How does a small protein get a grip on a surface made largely of loops, where greasy side chains lie among charges and exposed backbone? That is the problem posed by our target, an SGNH hydrolase-type esterase domain-containing protein, and we approach it with a 76-residue minibinder. Every structure here, and every verdict on whether an edit strengthens, weakens or preserves binding, comes from computation rather than measurement.

Here is the target: MWKRFVAIGDSFTEGIGDEVEGIALKSWVDHFVQLCVDDLKYANFAKRGLVTKEIRSQQLEQALTFNPDLVSLIAGANDVLKGRWNHHAYKNDMEFMIDTLSKTDADIIIANLPDFTVRLPFSSEKKQVLKEQLLEANEVILSLSREYKLHHVDFWNHHLVNDNTLWSTDLIHPNSKGYVKVAELIFSSLPVHDSPK

And here is the starting binder: MRKKYIFGDLKVTVILMFFEVLGEDFIGIKIIERVNGEEKITQKAFKSDEDFEKFIDSSELPSEVKEDIYEELRKR

Predicted structure:
């Protein structure tokens, strides 16, 4: 069983969004740790607004210093949503972080990106460009997950993405209910007798 | 803006926020309407004040709700 969990990433993992009445706003990380039966020590270094390069430069060393046996890395949405998408740079930064983490004994959780574009009021042409960038990111994520045998979580194809009750008013972030569902999905995707099916 | 209204059996929650994507400003609105145990959620985003105002004007929201929405837009 895991004993030391660290999360790195951006606002999705920091856990910003709307609070749904009766459900406190917490990161999926907080909920995930509560689903674990044993006493799991953890830190969440994720910070809103960061692109992948900034996650690498600001969070990777902190994550290593925590000495984790489980790490989550979810990144890339801001690279697209801030107009800073560069396929080679993204691949290089993700590969560097995953390669560095894989040299420890930690298991690694990685997730692809959902299609944010379906609800945003952009032109069809702009939506197509953004969608292609998301697909490029998701190909990098899938390729690295296979190469390094990572625990890959698939948001792109998951029905949670289409449940409007789970998303914040900005159409990008989960709300407090959504973070509970995200944590359950991530937890159930991990191998072990602790995952309810 | 986040505000809850009660009109007899109708409960309305409105969330209005202003946000930015790719350097463009958006008006986001979420409307939750509850009546007789049924819930309807409307969630939309708009790039122009004109399109947003047309949406609000054409809605069946009570006038008090619309007035509060327009005041919040003006205070932006």

Each mutant is made from the best design so far, which we call the template. We begin with K4R, in the binder's first strand, and E24V, in its third. The starting design has no reliable placement on the target, so we cannot say what either old residue touches. The pair is expected to make little difference. The placement stays uncertain, and neither edit is kept.

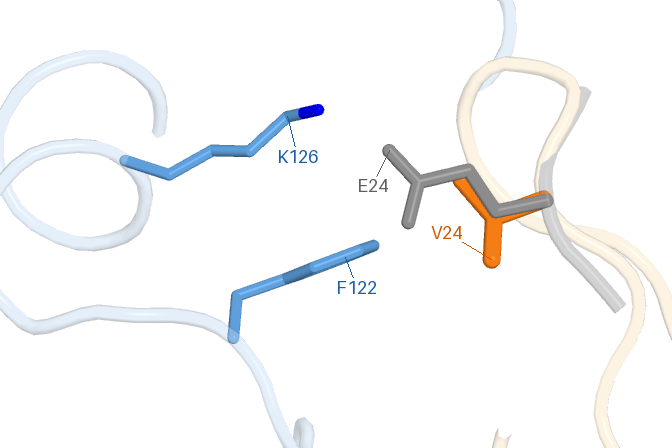
Binder edit E24V near target F122 and K126, with the old side chain gray, the new one orange and the target's residues blue. Here and below, any dashes link polar atoms that lie close in one sampled model; the discussion ignores those that don't recur across predictions.

Next come V21K in the second strand and F46A in the fourth, again with no known contacts to start from. This mutant is expected to hurt. It too fails to settle on the target, so contacts cannot explain the result.

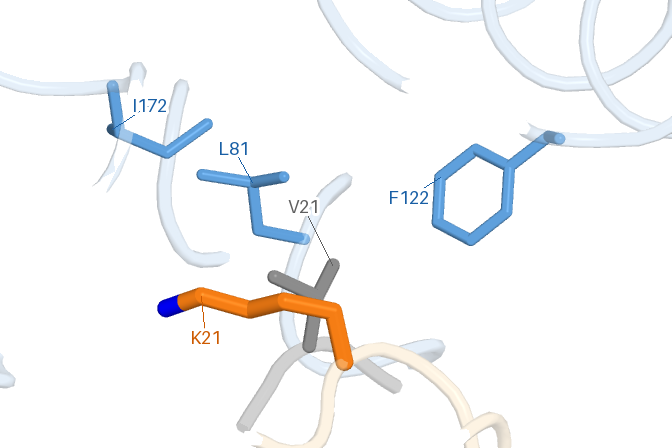
Binder edit V21K, with target L81, F122 and I172.

Now take F26M in the third strand and I41K in the fourth, replacing two hydrophobic residues whose partners are likewise unknown. We expect these edits to hurt as well. There is still no trustworthy complex to interpret, and the starting design remains the template.

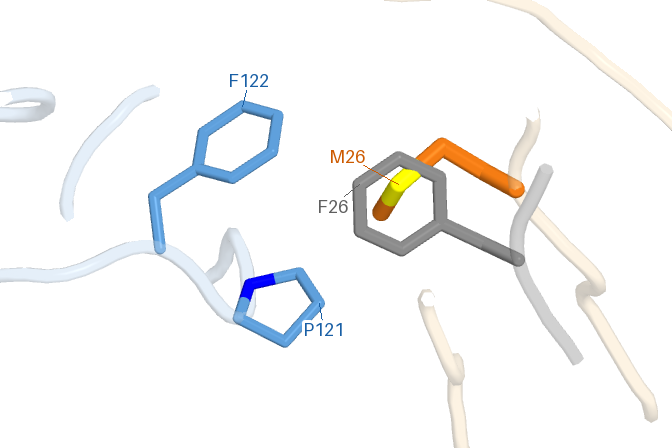
Binder edit F26M beside target P121 and F122.

We return to the second-strand valine, still without assigned contacts, for the single edit V21Y. It is expected to help, and the mutant becomes the template. The binder now has a defined position, with its Y21 lying against target L81, L120, F122 and I172 and hydrogen bonding to the backbone of target D170. Tyrosine probably suits this spot because its ring covers a hydrophobic patch while its hydroxyl can reach a polar partner. Valine is too short and has no such group.

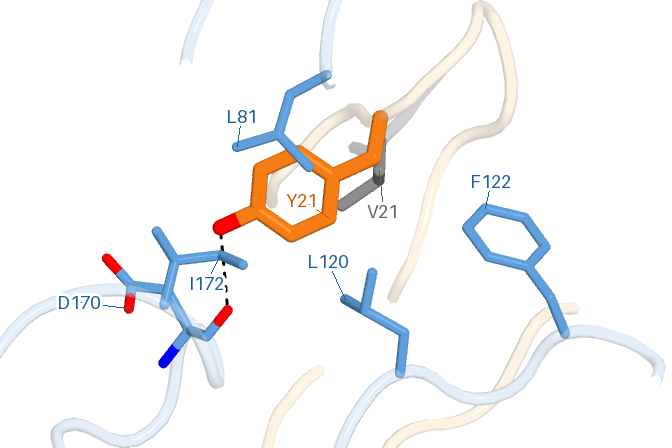
Binder edit V21Y among target L81, L120, F122, D170 and I172.

On that template we make F19L, K30T and I41V. Binder F19, in the second strand, rests on target D170 and L171. Binder K30, in the third, forms a salt bridge with target D18, hydrogen bonds to the backbone of W167 and touches T169. Binder I41 has no lasting partner.

Together the edits are expected to help a great deal, and all three carry forward. L19 keeps the phenylalanine's partners, T30 hydrogen bonds to target T169, and V41 meets target T165. Elsewhere, binder Q43 gains a bond to the backbone of target W167, while binder K4 loses a salt bridge with target E21, and binder Y21 and L22 lose, respectively, packing and a backbone bond with target L81. Smaller side chains may let the sheet sit differently against the loops, but no single edit can take the credit.

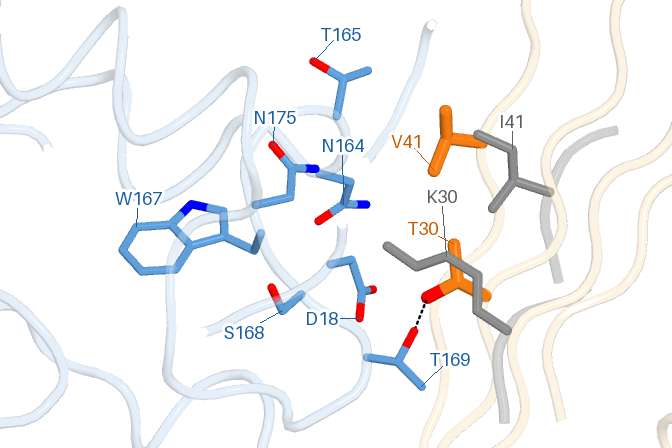
Binder edits K30T and I41V, with target residues including D18, T165, W167 and T169.

Consider R2W, I29E and Q43N. Binder R2, in the first strand, hydrogen bonds to the backbone of target E19. I29, in the third, grazes target T169, and Q43, in the fourth, bonds to the backbone of target W167 and S168. This combination is expected to hurt badly, so the template stands. The binder no longer has a dependable position. Lost hydrogen bonds or a new charge on a hydrophobic strand position could be responsible, but we cannot separate them.

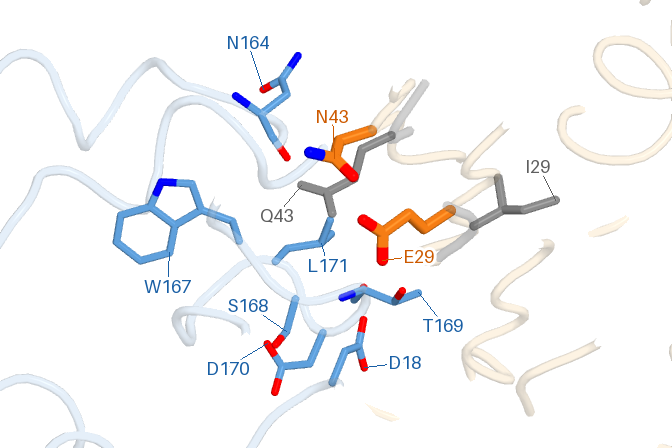
Binder edits Q43N and I29E, laid onto the template's pose, near target W167, S168 and T169.

The next mutant carries L22A and E24D. Binder L22, in a loop, touches target L81, K82, F122, K126 and L130, while E24 lies against target F122 and pairs with K126. Shortening the two is expected to help, giving us a new template. A22 touches target L130 and uses its backbone to hydrogen bond with K126 and the backbone of L81. D24 keeps both of the glutamate's interactions. Binder Y21 regains target L81 and F26 gains target L120, although binder L19 and K47 let go of target L171 and P121. Less bulk plausibly lets the binder's main chain come closer.

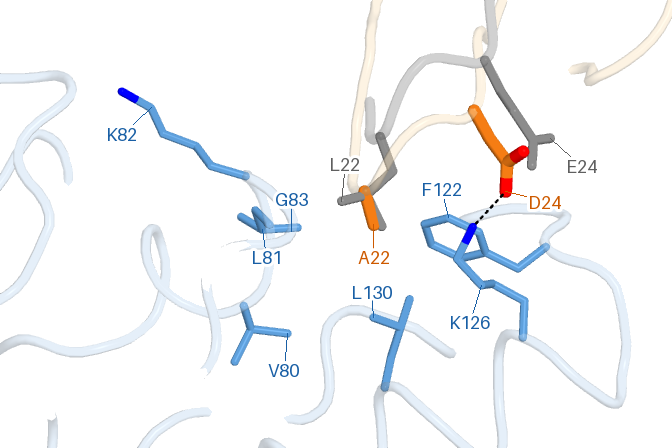
Binder edits L22A and E24D, with target residues including L81, K82, F122, K126 and L130.

What about Q43N alone? The glutamine still bonds to the backbone of both target W167 and S168. The edit is expected to hurt, and we leave it behind. Asparagine holds only S168, and a contact gained between binder V41 and target T165 does not compensate. The amide is the same but the chain is one carbon shorter, so reach is the likely issue.

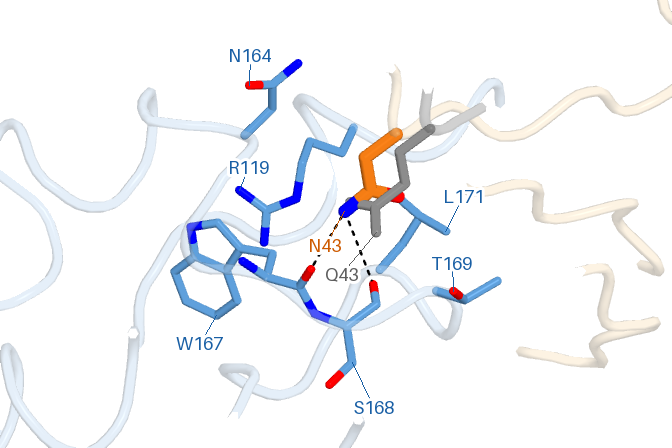
Binder edit Q43N, with target residues including W167 and S168.

Farther along the fourth strand, A45G removes a methyl group that sits against target P121 and L171. Predicted binding is essentially unchanged, and the template keeps its alanine. Glycine only brushes those residues, but binder L19 picks up target L171 and A22 picks up target F122, which may offset the loss.

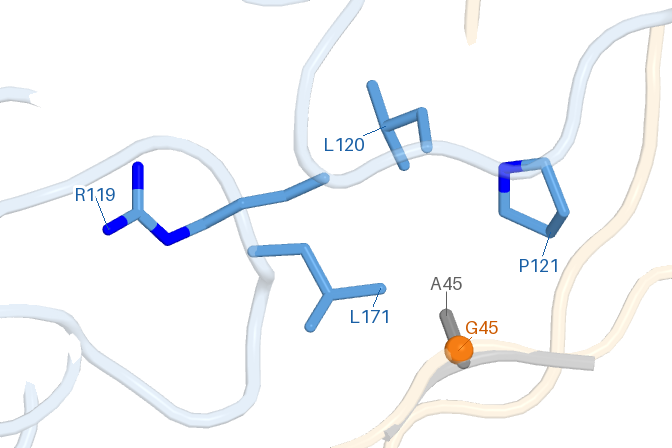
Binder edit A45G near target R119, L120, P121 and L171.

Now we pair M17V with Q43N. Binder M17, in the second strand, lies across target T169 and D170, and Q43 has its usual backbone partners. The pair is expected to hurt and is dropped. V17 reaches only T169, while binder F26 loses target L120 and A45 loses target L171. Notice that N43 here bonds to both W167 and S168 and also touches L171. A missing bond therefore cannot explain every asparagine mutant; perhaps keeping both with a shorter chain costs packing elsewhere.

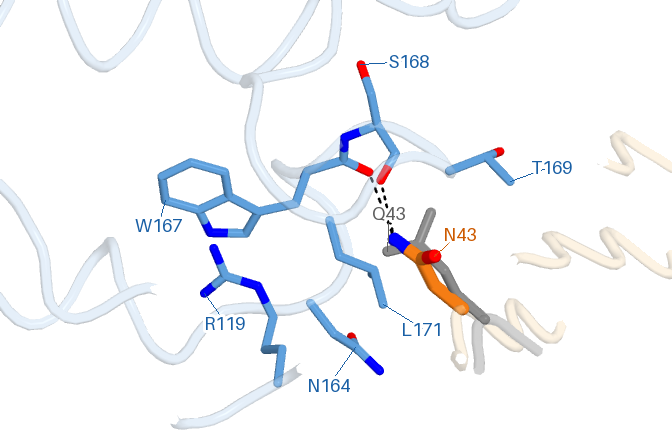
Binder edit Q43N, with target residues including W167, S168 and L171.

D25K reverses a charge in the binder's third strand, where the aspartate has no persistent contact with the target. It is expected neither to help nor to hurt, and is not adopted. The lysine finds no partner either, presumably because it faces away.

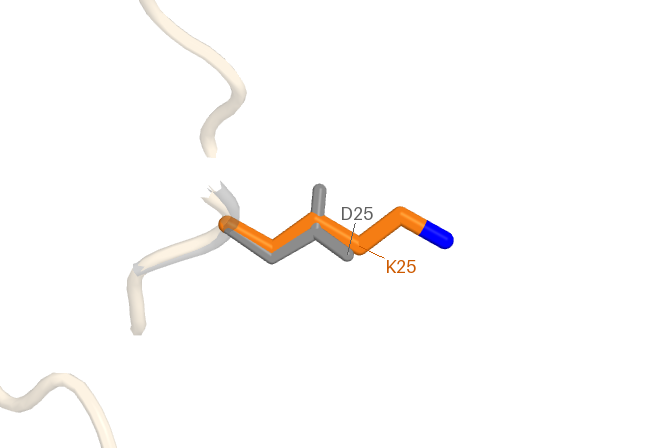
Binder edit D25K, with no target residue close enough to draw.

In the binder's second helix, S63N replaces a serine that also lacks a regular partner. The prediction is neutral, so the template stays. Asparagine likewise makes no stable contact, as we might expect away from the binding sheet.

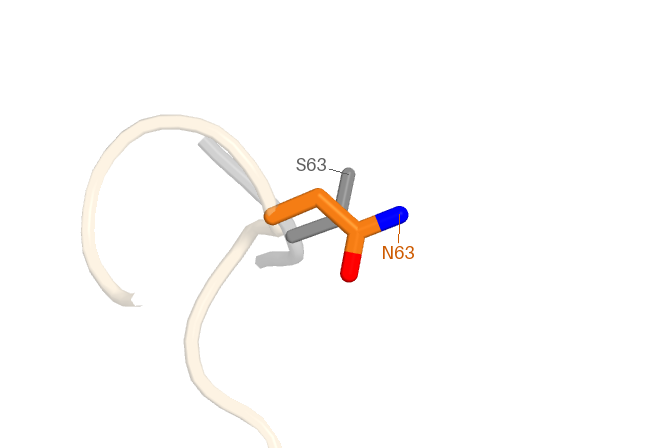
Binder edit S63N, with no target residue in drawing range.

I32T puts a polar group in the third strand, in place of an isoleucine with no steady hold on the target. Again we expect no real change, and the edit is not kept. Threonine does not engage the target, and its branched shape probably serves the strand about as well.

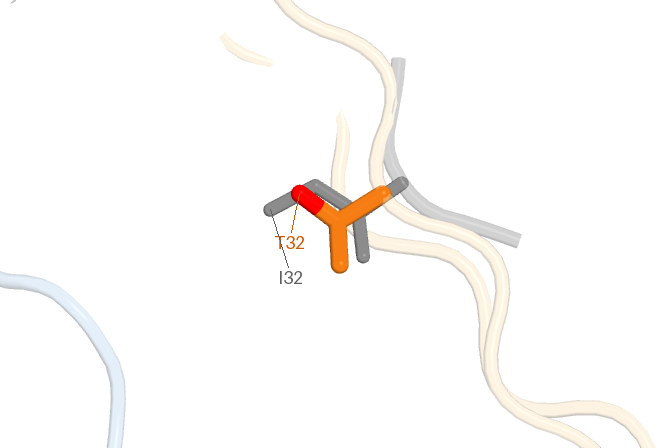
Binder edit I32T, with no target residue near enough to show.

Then we have Y21L, R34T and Q43N. Binder Y21 touches target L81, L120 and I172 and bonds to the backbone of D170. R34, in the third strand, forms a salt bridge with target E21, and Q43 holds target W167 and S168. These edits are expected to hurt severely, and none survives. L21 retains L120 and I172 but loses L81 and the hydrogen bond, T34 has no steady partner, and N43 holds only W167. Binder F26 also slips off target L120. Several anchors seem to weaken at once, so we cannot divide the blame.

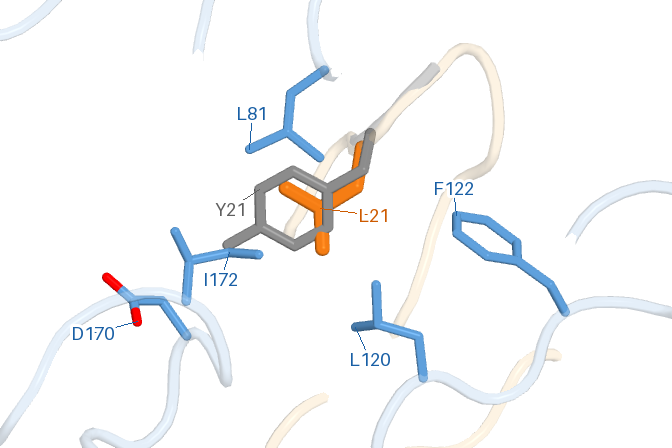
Binder edit Y21L among target L81, L120, F122, D170 and I172.

Another mutant combines M17V, L19P and Q43N. Binder M17 covers target T169 and D170, L19 leans on D170, and Q43 bonds as before. The set is expected to hurt, leaving the template in place. V17 keeps both partners this time, P19 scarcely reaches D170, and N43 bonds only to W167. Proline lacks a backbone NH and may disturb the strand, though Q43N could account for the result by itself.

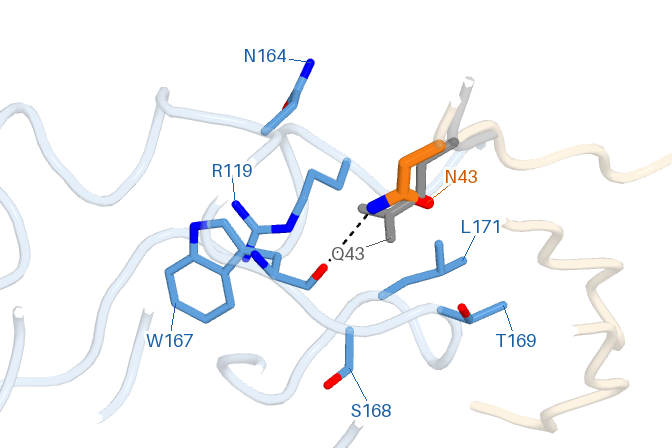
Binder edit Q43N, with target residues including W167, S168 and T169.

The best design, then, carries F19L, V21Y, L22A, E24D, K30T and I41V. It has a confidently modelled interface and is predicted to bind far better than the start.

Its sequence is: MRKKYIFGDLKVTVILMFLEYAGDDFIGITIIERVNGEEKVTQKAFKSDEDFEKFIDSSELPSEVKEDIYEELRKR

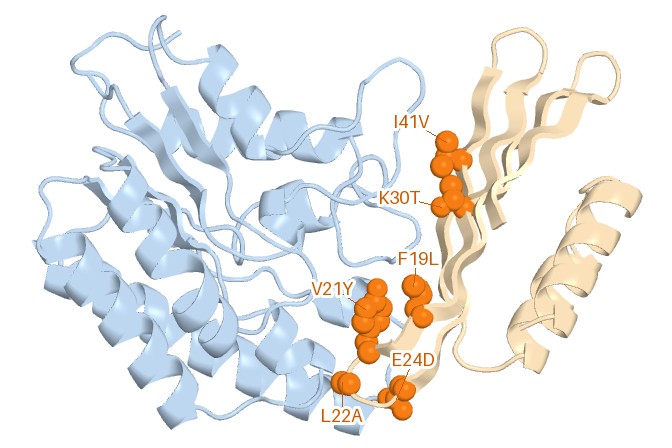
The whole final complex, with the target pale blue, the binder pale orange and side chains that differ from the start as orange spheres.

So what does this target want? The predictions favor a tyrosine at binder position 21, covering target L81, L120 and I172 while bonding to the backbone of D170, and a glutamine at 43, long enough to reach the backbone of target W167 and S168. Those two preferences rest on single edits. From grouped edits, they favor a small residue at binder 22 whose backbone can meet target L81, a short acid at 24 for target K126, and a small hydroxyl side chain at 30 for target T169.

Around these, the modelled interface uses hydrophobic binder I15, M17 and L19 along target T169 and D170, an aromatic F26 over target L120, P121 and F122, and a positive R34 opposite target E21. Binder position 45 accepts alanine or glycine, and 25, 32 and 63 tolerate the edits tried. The predictions argue against shortening Q43 and, less certainly because the edits came in groups, against lysine or leucine at binder 21, a charge at 29, proline at 19, or giving up the salt bridge at 34.